Mutations in a minibinder against UPF0235 protein SAE02_22440

The starting design is an 83-residue minibinder that rests its first and third helices against UPF0235 protein SAE02_22440, from Alphaproteobacteria. All structures and changes in binding described here come from computation, not from experiment.

Target sequence: MPFKPVADGVRIAVRLTPKASRNAIAGIASSGQGETVLKVMVTAVPEAGKANEALIKLLAKEWGIAKSSISLVAGATDRNKIVHVAGDAADLMARLSHGGVIRTDT

Starting binder sequence: SLQGRTIFQYFMLHNGFVPSGDPREIERQFERAIRARRRALEEALASGRASPERVARLELSYRVMTAVFEALRPDLRAAIAAQ

In silico complex, binder last:
Amino acid sequence: MPFKPVADGVRIAVRLTPKASRNAIAGIASSGQGETVLKVMVTAVPEAGKANEALIKLLAKEWGIAKSSISLVAGATDRNKIVHVAGDAADLMARLSHGGVIRTDT
Amino acid sequence: SLQGRTIFQYFMLHNGFVPSGDPREIERQFERAIRARRRALEEALASGRASPERVARLELSYRVMTAVFEALRPDLRAAIAAQ
């Protein structure tokens, strides 16, 4: 489960693939030892924070939340990232469990 | 890759639910999970020995399970009605 509720929101383990053919949430994958990650593809290049900006924009759009509530808390220069979504953790977990779309077209 | 699974299915597996095609059994598992979390929180508070961090984690676990169930309950009830 790549989503972890915390006191002030939800933390999300993300594997980001920059320079992809499209912007999409690509699914959930194993990261080893029973851990999982949310796979995300963006067309943006990895340089100058462009892929990170595209990631935040895509997640905000897909989940209908403000970009300002989404931040990177780890992995700014790494494809393996921890994203924080600020808000009520229970409400966010309920929305993410219902509204999340896992794409299987790759 | 675990294609075709929803975030809800990952949530259930992470929380130790037994896979079932029966929406009534899924409902019962949620209800048991919520009661167990409520009891754990109540026991921690009554003990007077649980750390504030442990109490906060138990409360959050209870609130999350409850909120996820309430969001999915209409889908479960619709599936039951379709049987």

On binder helix 1, I7 packs against the target's F3, L96, S97, G100 and I102, Y10 against I28, F11 against M1 and M93, and H14 against M1. On binder helix 3, L60 lies on the target's P5 and V6, and R63 forms a salt bridge with D88. Binder residues V64, A67 and V68 follow a target helix past A90, M93 and S97, while A71 and D75 hydrogen-bond to the target's H98 just beyond it. Each round mutates the best design so far, called the incumbent, and is judged against it.

Round 1. With A to D at position 71, the binder is predicted to bind about as strongly as the incumbent. On helix 3, A71 packs against the target's H98 and makes a backbone hydrogen bond with it. The aspartate also packs and hydrogen-bonds there and reaches target A94, but the pose shifts and binder I7 loses the target's L96 and S97. Gains and losses may cancel, and A71 stays.

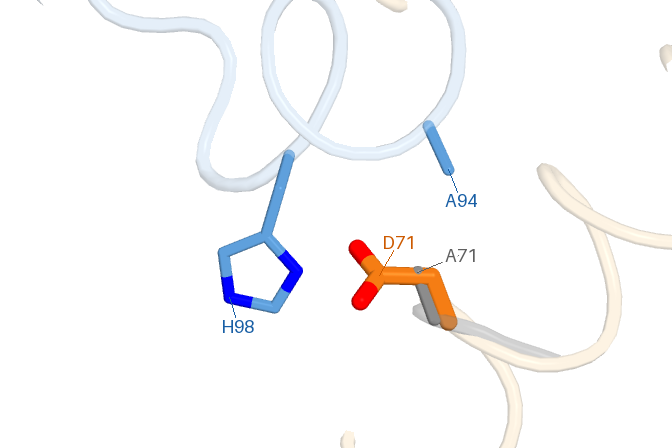
A to D at position 71 beside target A94 and H98, with the old side chain in gray, the new one in orange and target residues in blue. These views use one predicted model apiece and draw its polar contacts as dashes; the description keeps to bonds found in a majority of the models.

Round 2. The complex with the binder bearing R to K at position 5 and G to D at position 21 is likely tighter than the incumbent's. R5, on helix 1, only grazes the target's I102, and the lysine makes no lasting contact. Loop position 21 has no stable contact before or after. The contacts do not explain the gain, and neither mutation can be credited alone. Both are carried forward.

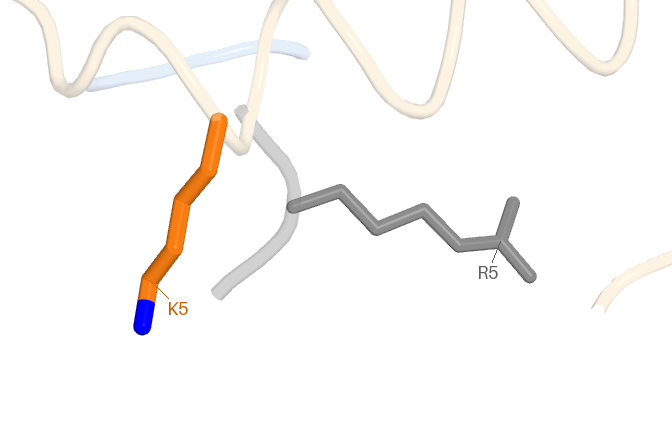
R to K at position 5, with the old binder laid onto the new pose and no target residue near enough to draw.

Round 3. Against the target, the variant with F to A at position 11 is predicted to perform far worse than the incumbent. The ring of F11, on helix 1, packs against the target's M1 and M93, whose flexible, nonpolar side chains suit an aromatic partner. With alanine, the binder cannot be placed reliably. This suggests that the ring anchors the interface, and F11 is retained.

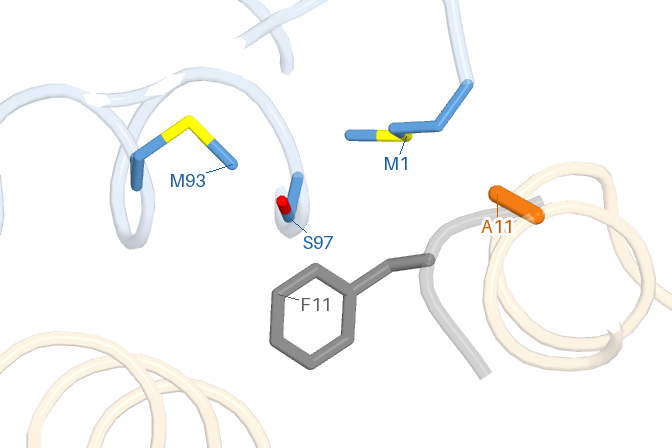
F to A at position 11, with the variant laid onto the earlier design's pose near target M1, M93 and S97.

Round 4. Changing F to L at position 8 gives a binder expected to bind more strongly than the incumbent. The phenylalanine, on helix 1, makes only glancing contact with the target's S97. The leucine packs against it, and the two backbones form a hydrogen bond. A smaller side chain may let the helix settle more comfortably here. L8 joins the incumbent.

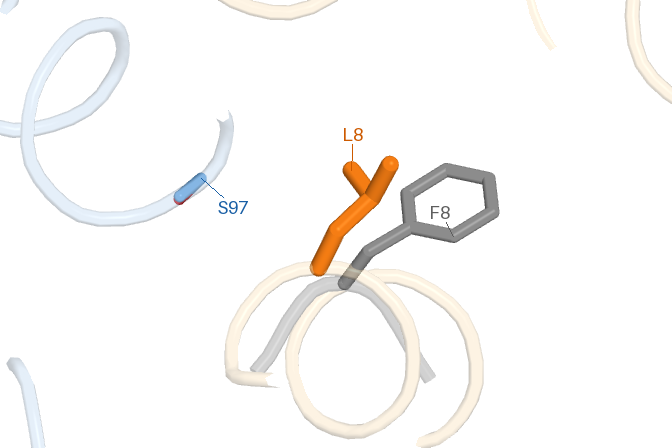
F to L at position 8, next to target S97.

Round 5. With Y to D at position 10, the modelled complex is likely about as tight as the incumbent's. Y10, on helix 1, packs against the target's I28. The aspartate keeps that contact, touches target M1 and hydrogen-bonds to the hydroxyl-bearing T36. A polar interaction may be making up for the lost ring, so the site seems not to require an aromatic residue. Y10 stays.

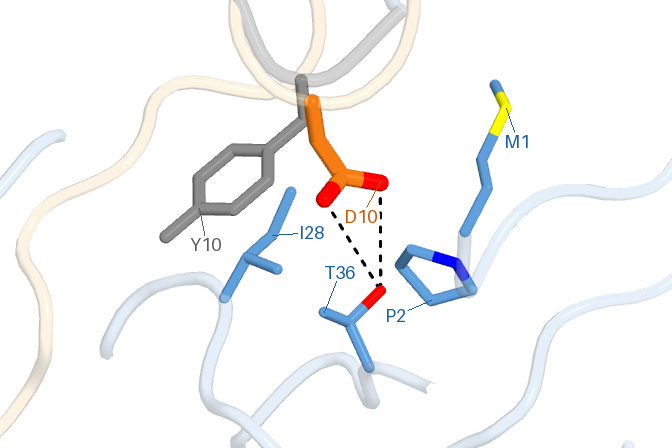
Y to D at position 10, with target M1, P2, I28 and T36.

Round 6. The variant combining S to Y at position 1 with A to Y at position 67 is predicted to perform worse than the incumbent. Binder position 1 gives up a marginal contact with the target's T106. On helix 3, Y67 keeps the alanine's contact with target A90 and adds D91, while neighbouring V68 moves from target M93 to A94. The large ring may be displacing the helix, although the two mutations are not separated. Both are dropped.

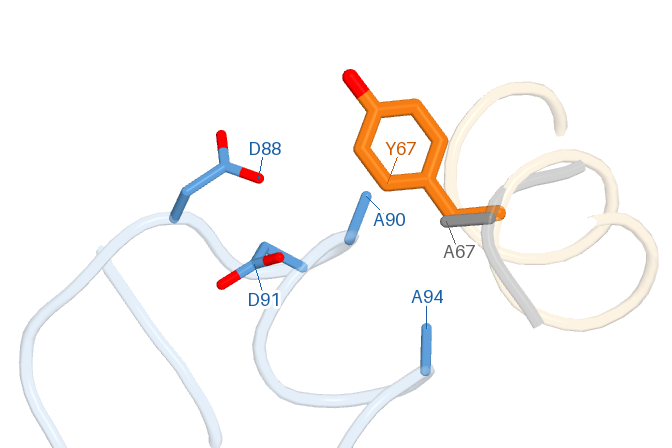
A to Y at position 67, with target D88, A90, D91 and A94.

Round 7. After L to M at position 2, the binder is computed to bind about as strongly as the incumbent. L2, at the start of helix 1, brushes the target's T104, and methionine has no persistent contact. So peripheral a residue probably has little to lose. The incumbent is unchanged.

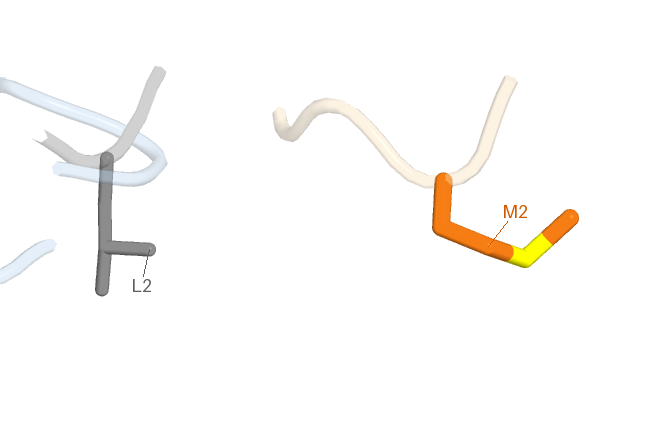
L to M at position 2, with the old binder laid onto the new pose and no target residue within drawing range.

Round 8. The complex formed with V to I at position 64 is likely looser than the incumbent's. Both side chains pack from helix 3 against the target's P5, A90 and M93, but the surroundings change. Binder L60 loses target P5 and V6, and binder V68 trades M93 for A94. Valine appears to fill the available space already, so one more carbon may push the neighbours off their partners. V64 is kept.

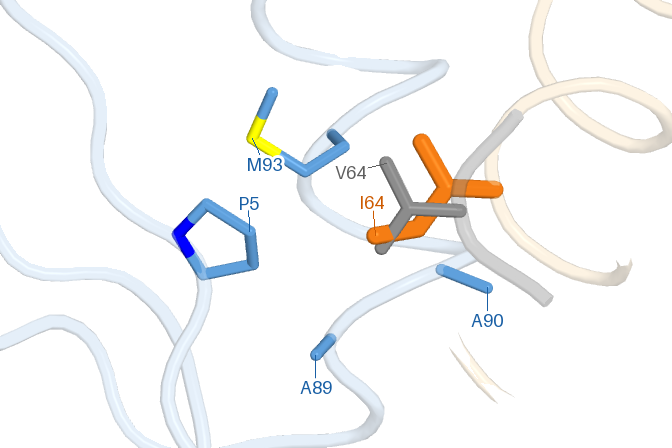
V to I at position 64, among target P5, A89, A90 and M93.

Round 9. The variant with V to N at position 68 is expected to perform far worse against the target than the incumbent. V68, on helix 3, packs against the target's M93. Asparagine loses this contact and hydrogen-bonds to target S97 instead. That bond seems a poor exchange for nonpolar packing, perhaps because an amide must shed water to enter the interface. The mutation is discarded.

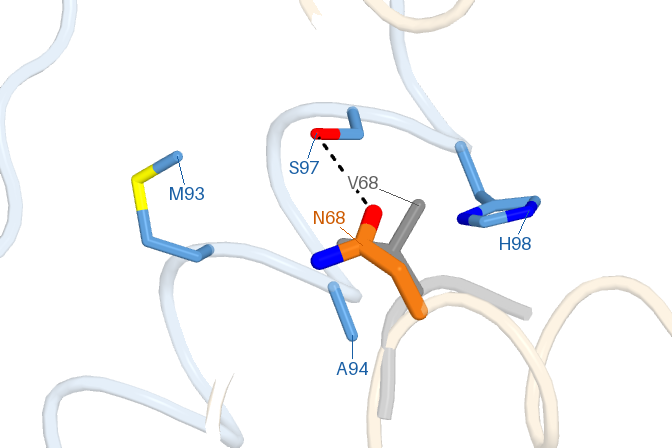
V to N at position 68, with target M93, A94, S97 and H98.

Round 10. With L to Q at position 60 and V to I at position 68, the binder is predicted to bind far more weakly than the incumbent. On helix 3, Q60 keeps the leucine's contacts with target P5 and V6, adds A89 and hydrogen-bonds to the V6 backbone. I68 still packs against target M93 and also reaches A94. The added contacts do not explain the loss. A polar group on a nonpolar patch or crowding at position 68 could be responsible, and neither mutation is kept.

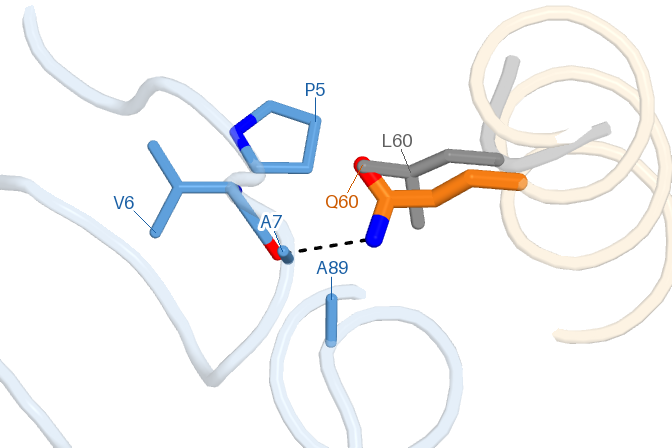
L to Q at position 60, with target P5, V6, A7 and A89.

Round 11. For H to L at position 14, the complex is likely much looser than the incumbent's. Histidine and leucine both pack from helix 1 against the target's M1, so the contacts offer no clear cause. The flat, polar ring may suit this site in a way that a branched hydrocarbon does not. H14 stays.

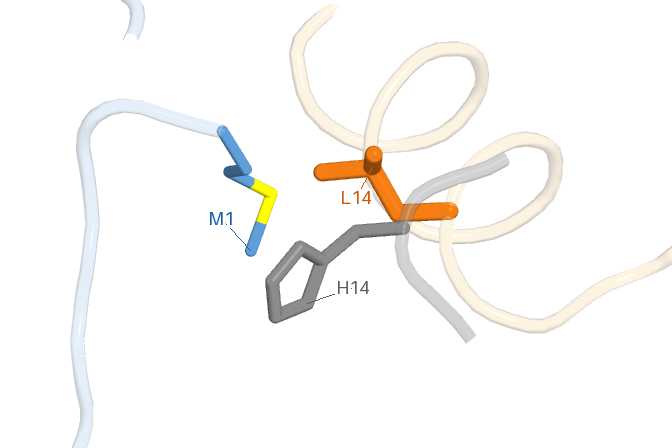
H to L at position 14, beside target M1.

Round 12. The variant with A to M at position 71 and L to R at position 72 is predicted to perform roughly on par with the incumbent. On helix 3, methionine keeps the alanine's packing against target H98 and extends to A94 and R95. Position 72 only skims H98 with either side chain. This edge of the interface seems to have room for long residues without rewarding them, and the pair is not adopted.

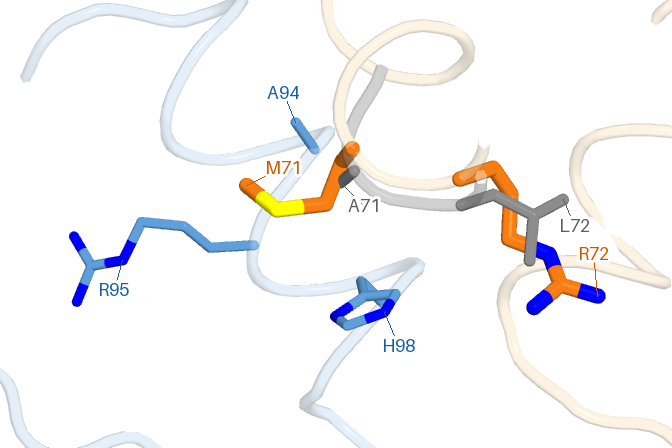
A to M at position 71 and L to R at position 72, with target A94, R95 and H98.

Round 13. Changing L to A at position 8 yields a binder expected to bind about as strongly as the incumbent. Alanine still packs against the target's S97 but lacks the backbone hydrogen bond, and binder A71 gains contact with target A94. The gain in round 4 therefore probably owes more to removing the phenylalanine ring than to that bond or to leucine itself. L8 remains.

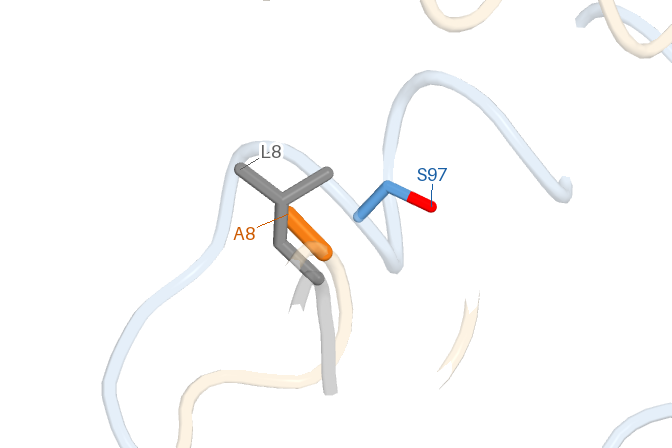
L to A at position 8, next to target S97.

Round 14. The complex with the binder carrying Y in place of V at position 68 is likely far looser than the incumbent's. Tyrosine packs against the target's S97 rather than M93, and binder I7 loses S97. New contacts from binder Y10 to target T36 and from binder A71 to target A94 do not compensate. Together with round 9, this suggests that the site needs a compact nonpolar residue on M93. V68 is retained.

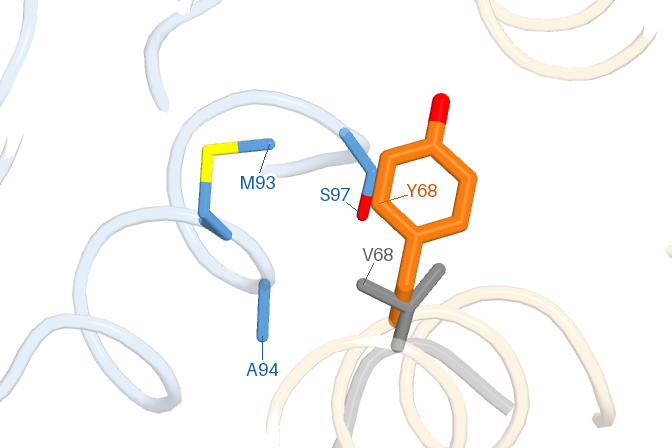
V to Y at position 68, with target M93, A94 and S97.

Round 15. Against the target, the variant with L to A at position 72 is computed to perform about as well as the incumbent. The leucine's faint contact with target H98 disappears at no evident cost. As in round 12, this helix 3 position seems to contribute little, and L72 stays.

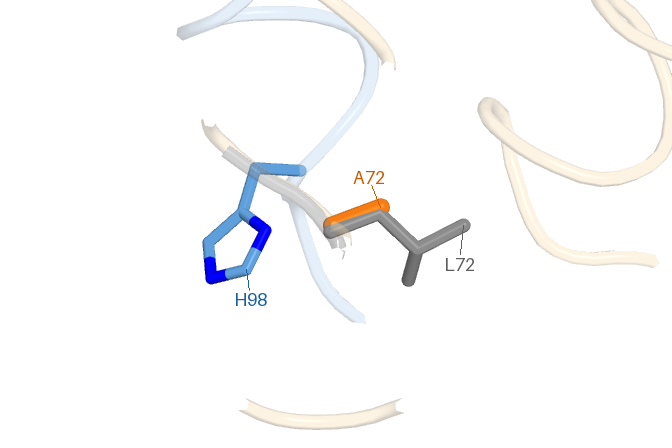
L to A at position 72, near target H98.

Round 16. With L to N at position 2, the binder is predicted to bind about as strongly as the incumbent. Asparagine, like leucine, only grazes the target's T104. Since methionine is also tolerated, polarity appears to matter little at this end of helix 1. The incumbent stands.

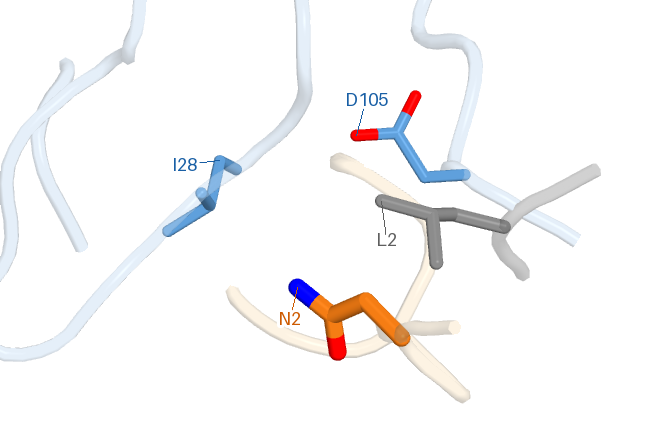
L to N at position 2, with the old binder laid onto the new pose and target I28 and D105 drawn.

Round 17. Pairing A to L at position 71 with D to G at position 75 gives a complex that is likely far looser than the incumbent's. L71 keeps target H98 and adds A94, while glycine gives up the aspartate's light contact with H98. The pose shifts, and binder V68 slides from target M93 to A94. Position 71 tolerates larger residues in rounds 1 and 12, so glycine, which tends to destabilize helices, is a plausible but unproven cause. Both mutations are dropped.

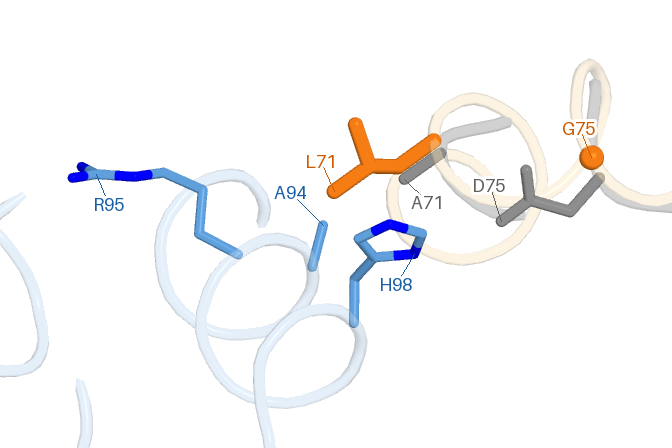
A to L at position 71 and D to G at position 75, with target A94, R95 and H98.

Round 18. The variant with Q to L at position 3 is predicted to perform better against the target than the incumbent. Q3, on helix 1, has no stable contact, whereas leucine packs against I25 on a target strand. The pose shifts, bringing binder T6 onto target I28 and binder Y10 onto target T36. The gain plausibly comes from extending nonpolar packing onto this strand surface. L3 is carried forward.

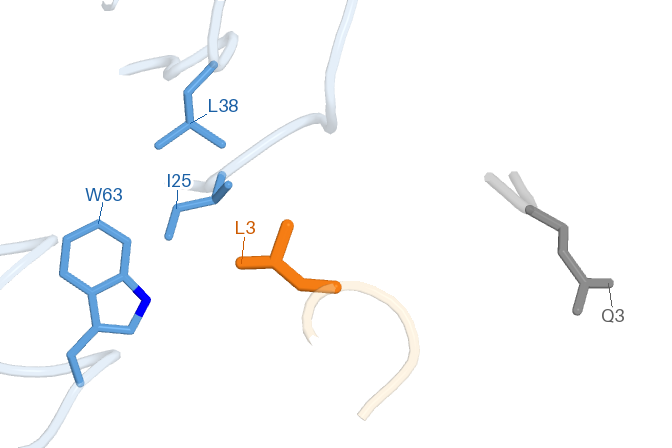
Q to L at position 3, with the old binder laid onto the new pose near target I25, L38 and W63.

Round 19. With L to F at position 8, the binder is expected to bind more weakly than the incumbent. Both residues pack against the target's S97, and binder D75 gains contact with target V101, so no lost contact accounts for the result. It agrees with rounds 4 and 13, however, in suggesting that the ring is too bulky here. L8 is kept.

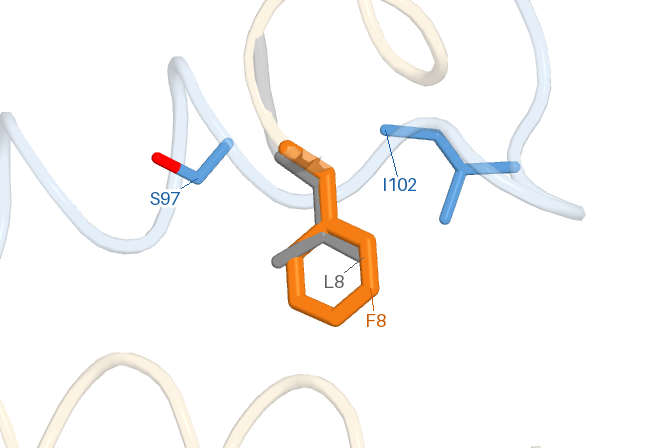
L to F at position 8, with target S97 and I102.

The best design overall is the one from round 18. It carries Q to L at position 3, R to K at position 5, F to L at position 8 and G to D at position 21. It is predicted to bind far better than the starting design, and its interface is modelled with confidence.

Final binder sequence: SLLGKTILQYFMLHNGFVPSDDPREIERQFERAIRARRRALEEALASGRASPERVARLELSYRVMTAVFEALRPDLRAAIAAQ

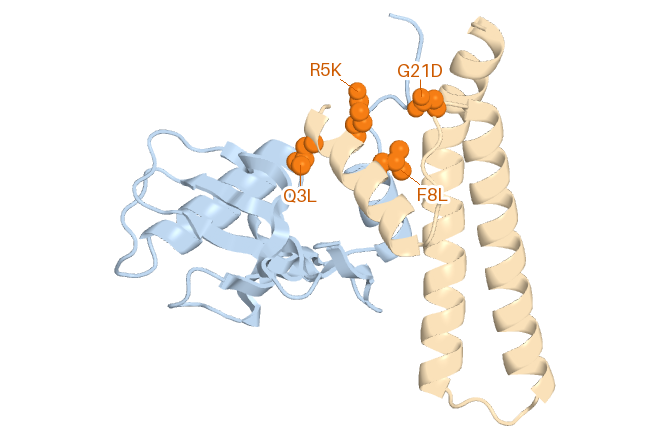
The whole final complex, with the target in pale blue, the binder in pale orange and the side chains that differ from the start as orange spheres.

For this target, the predictions favor a closely fitted, mostly nonpolar interface centred on its M93. The binder surrounds that residue with the large ring of F11 and compact valines at positions 64 and 68. On helix 1, the predictions also favor histidine at position 14 against target M1, leucine at position 3 against target I25, and leucine or alanine at position 8 beside target S97. Binder I7, on target F3, L96 and S97, and the salt bridge from binder R63 to target D88 are present in the final design but are never mutated. Binder L60, A67 and D75 are sensibly kept, although each is changed only alongside another mutation. Positions 2, 10, 71 and 72 tolerate some variety.

The predictions argue against alanine at binder position 11, leucine at 14, phenylalanine at 8, extra bulk at 64, and polar or aromatic residues at 68. Every variant that takes position 68 off the target's M93 is predicted to bind more weakly, even when it gains contacts or a hydrogen bond elsewhere. What the predictions favor is leaving that core undisturbed and extending nonpolar contact toward the target's I25 and I28.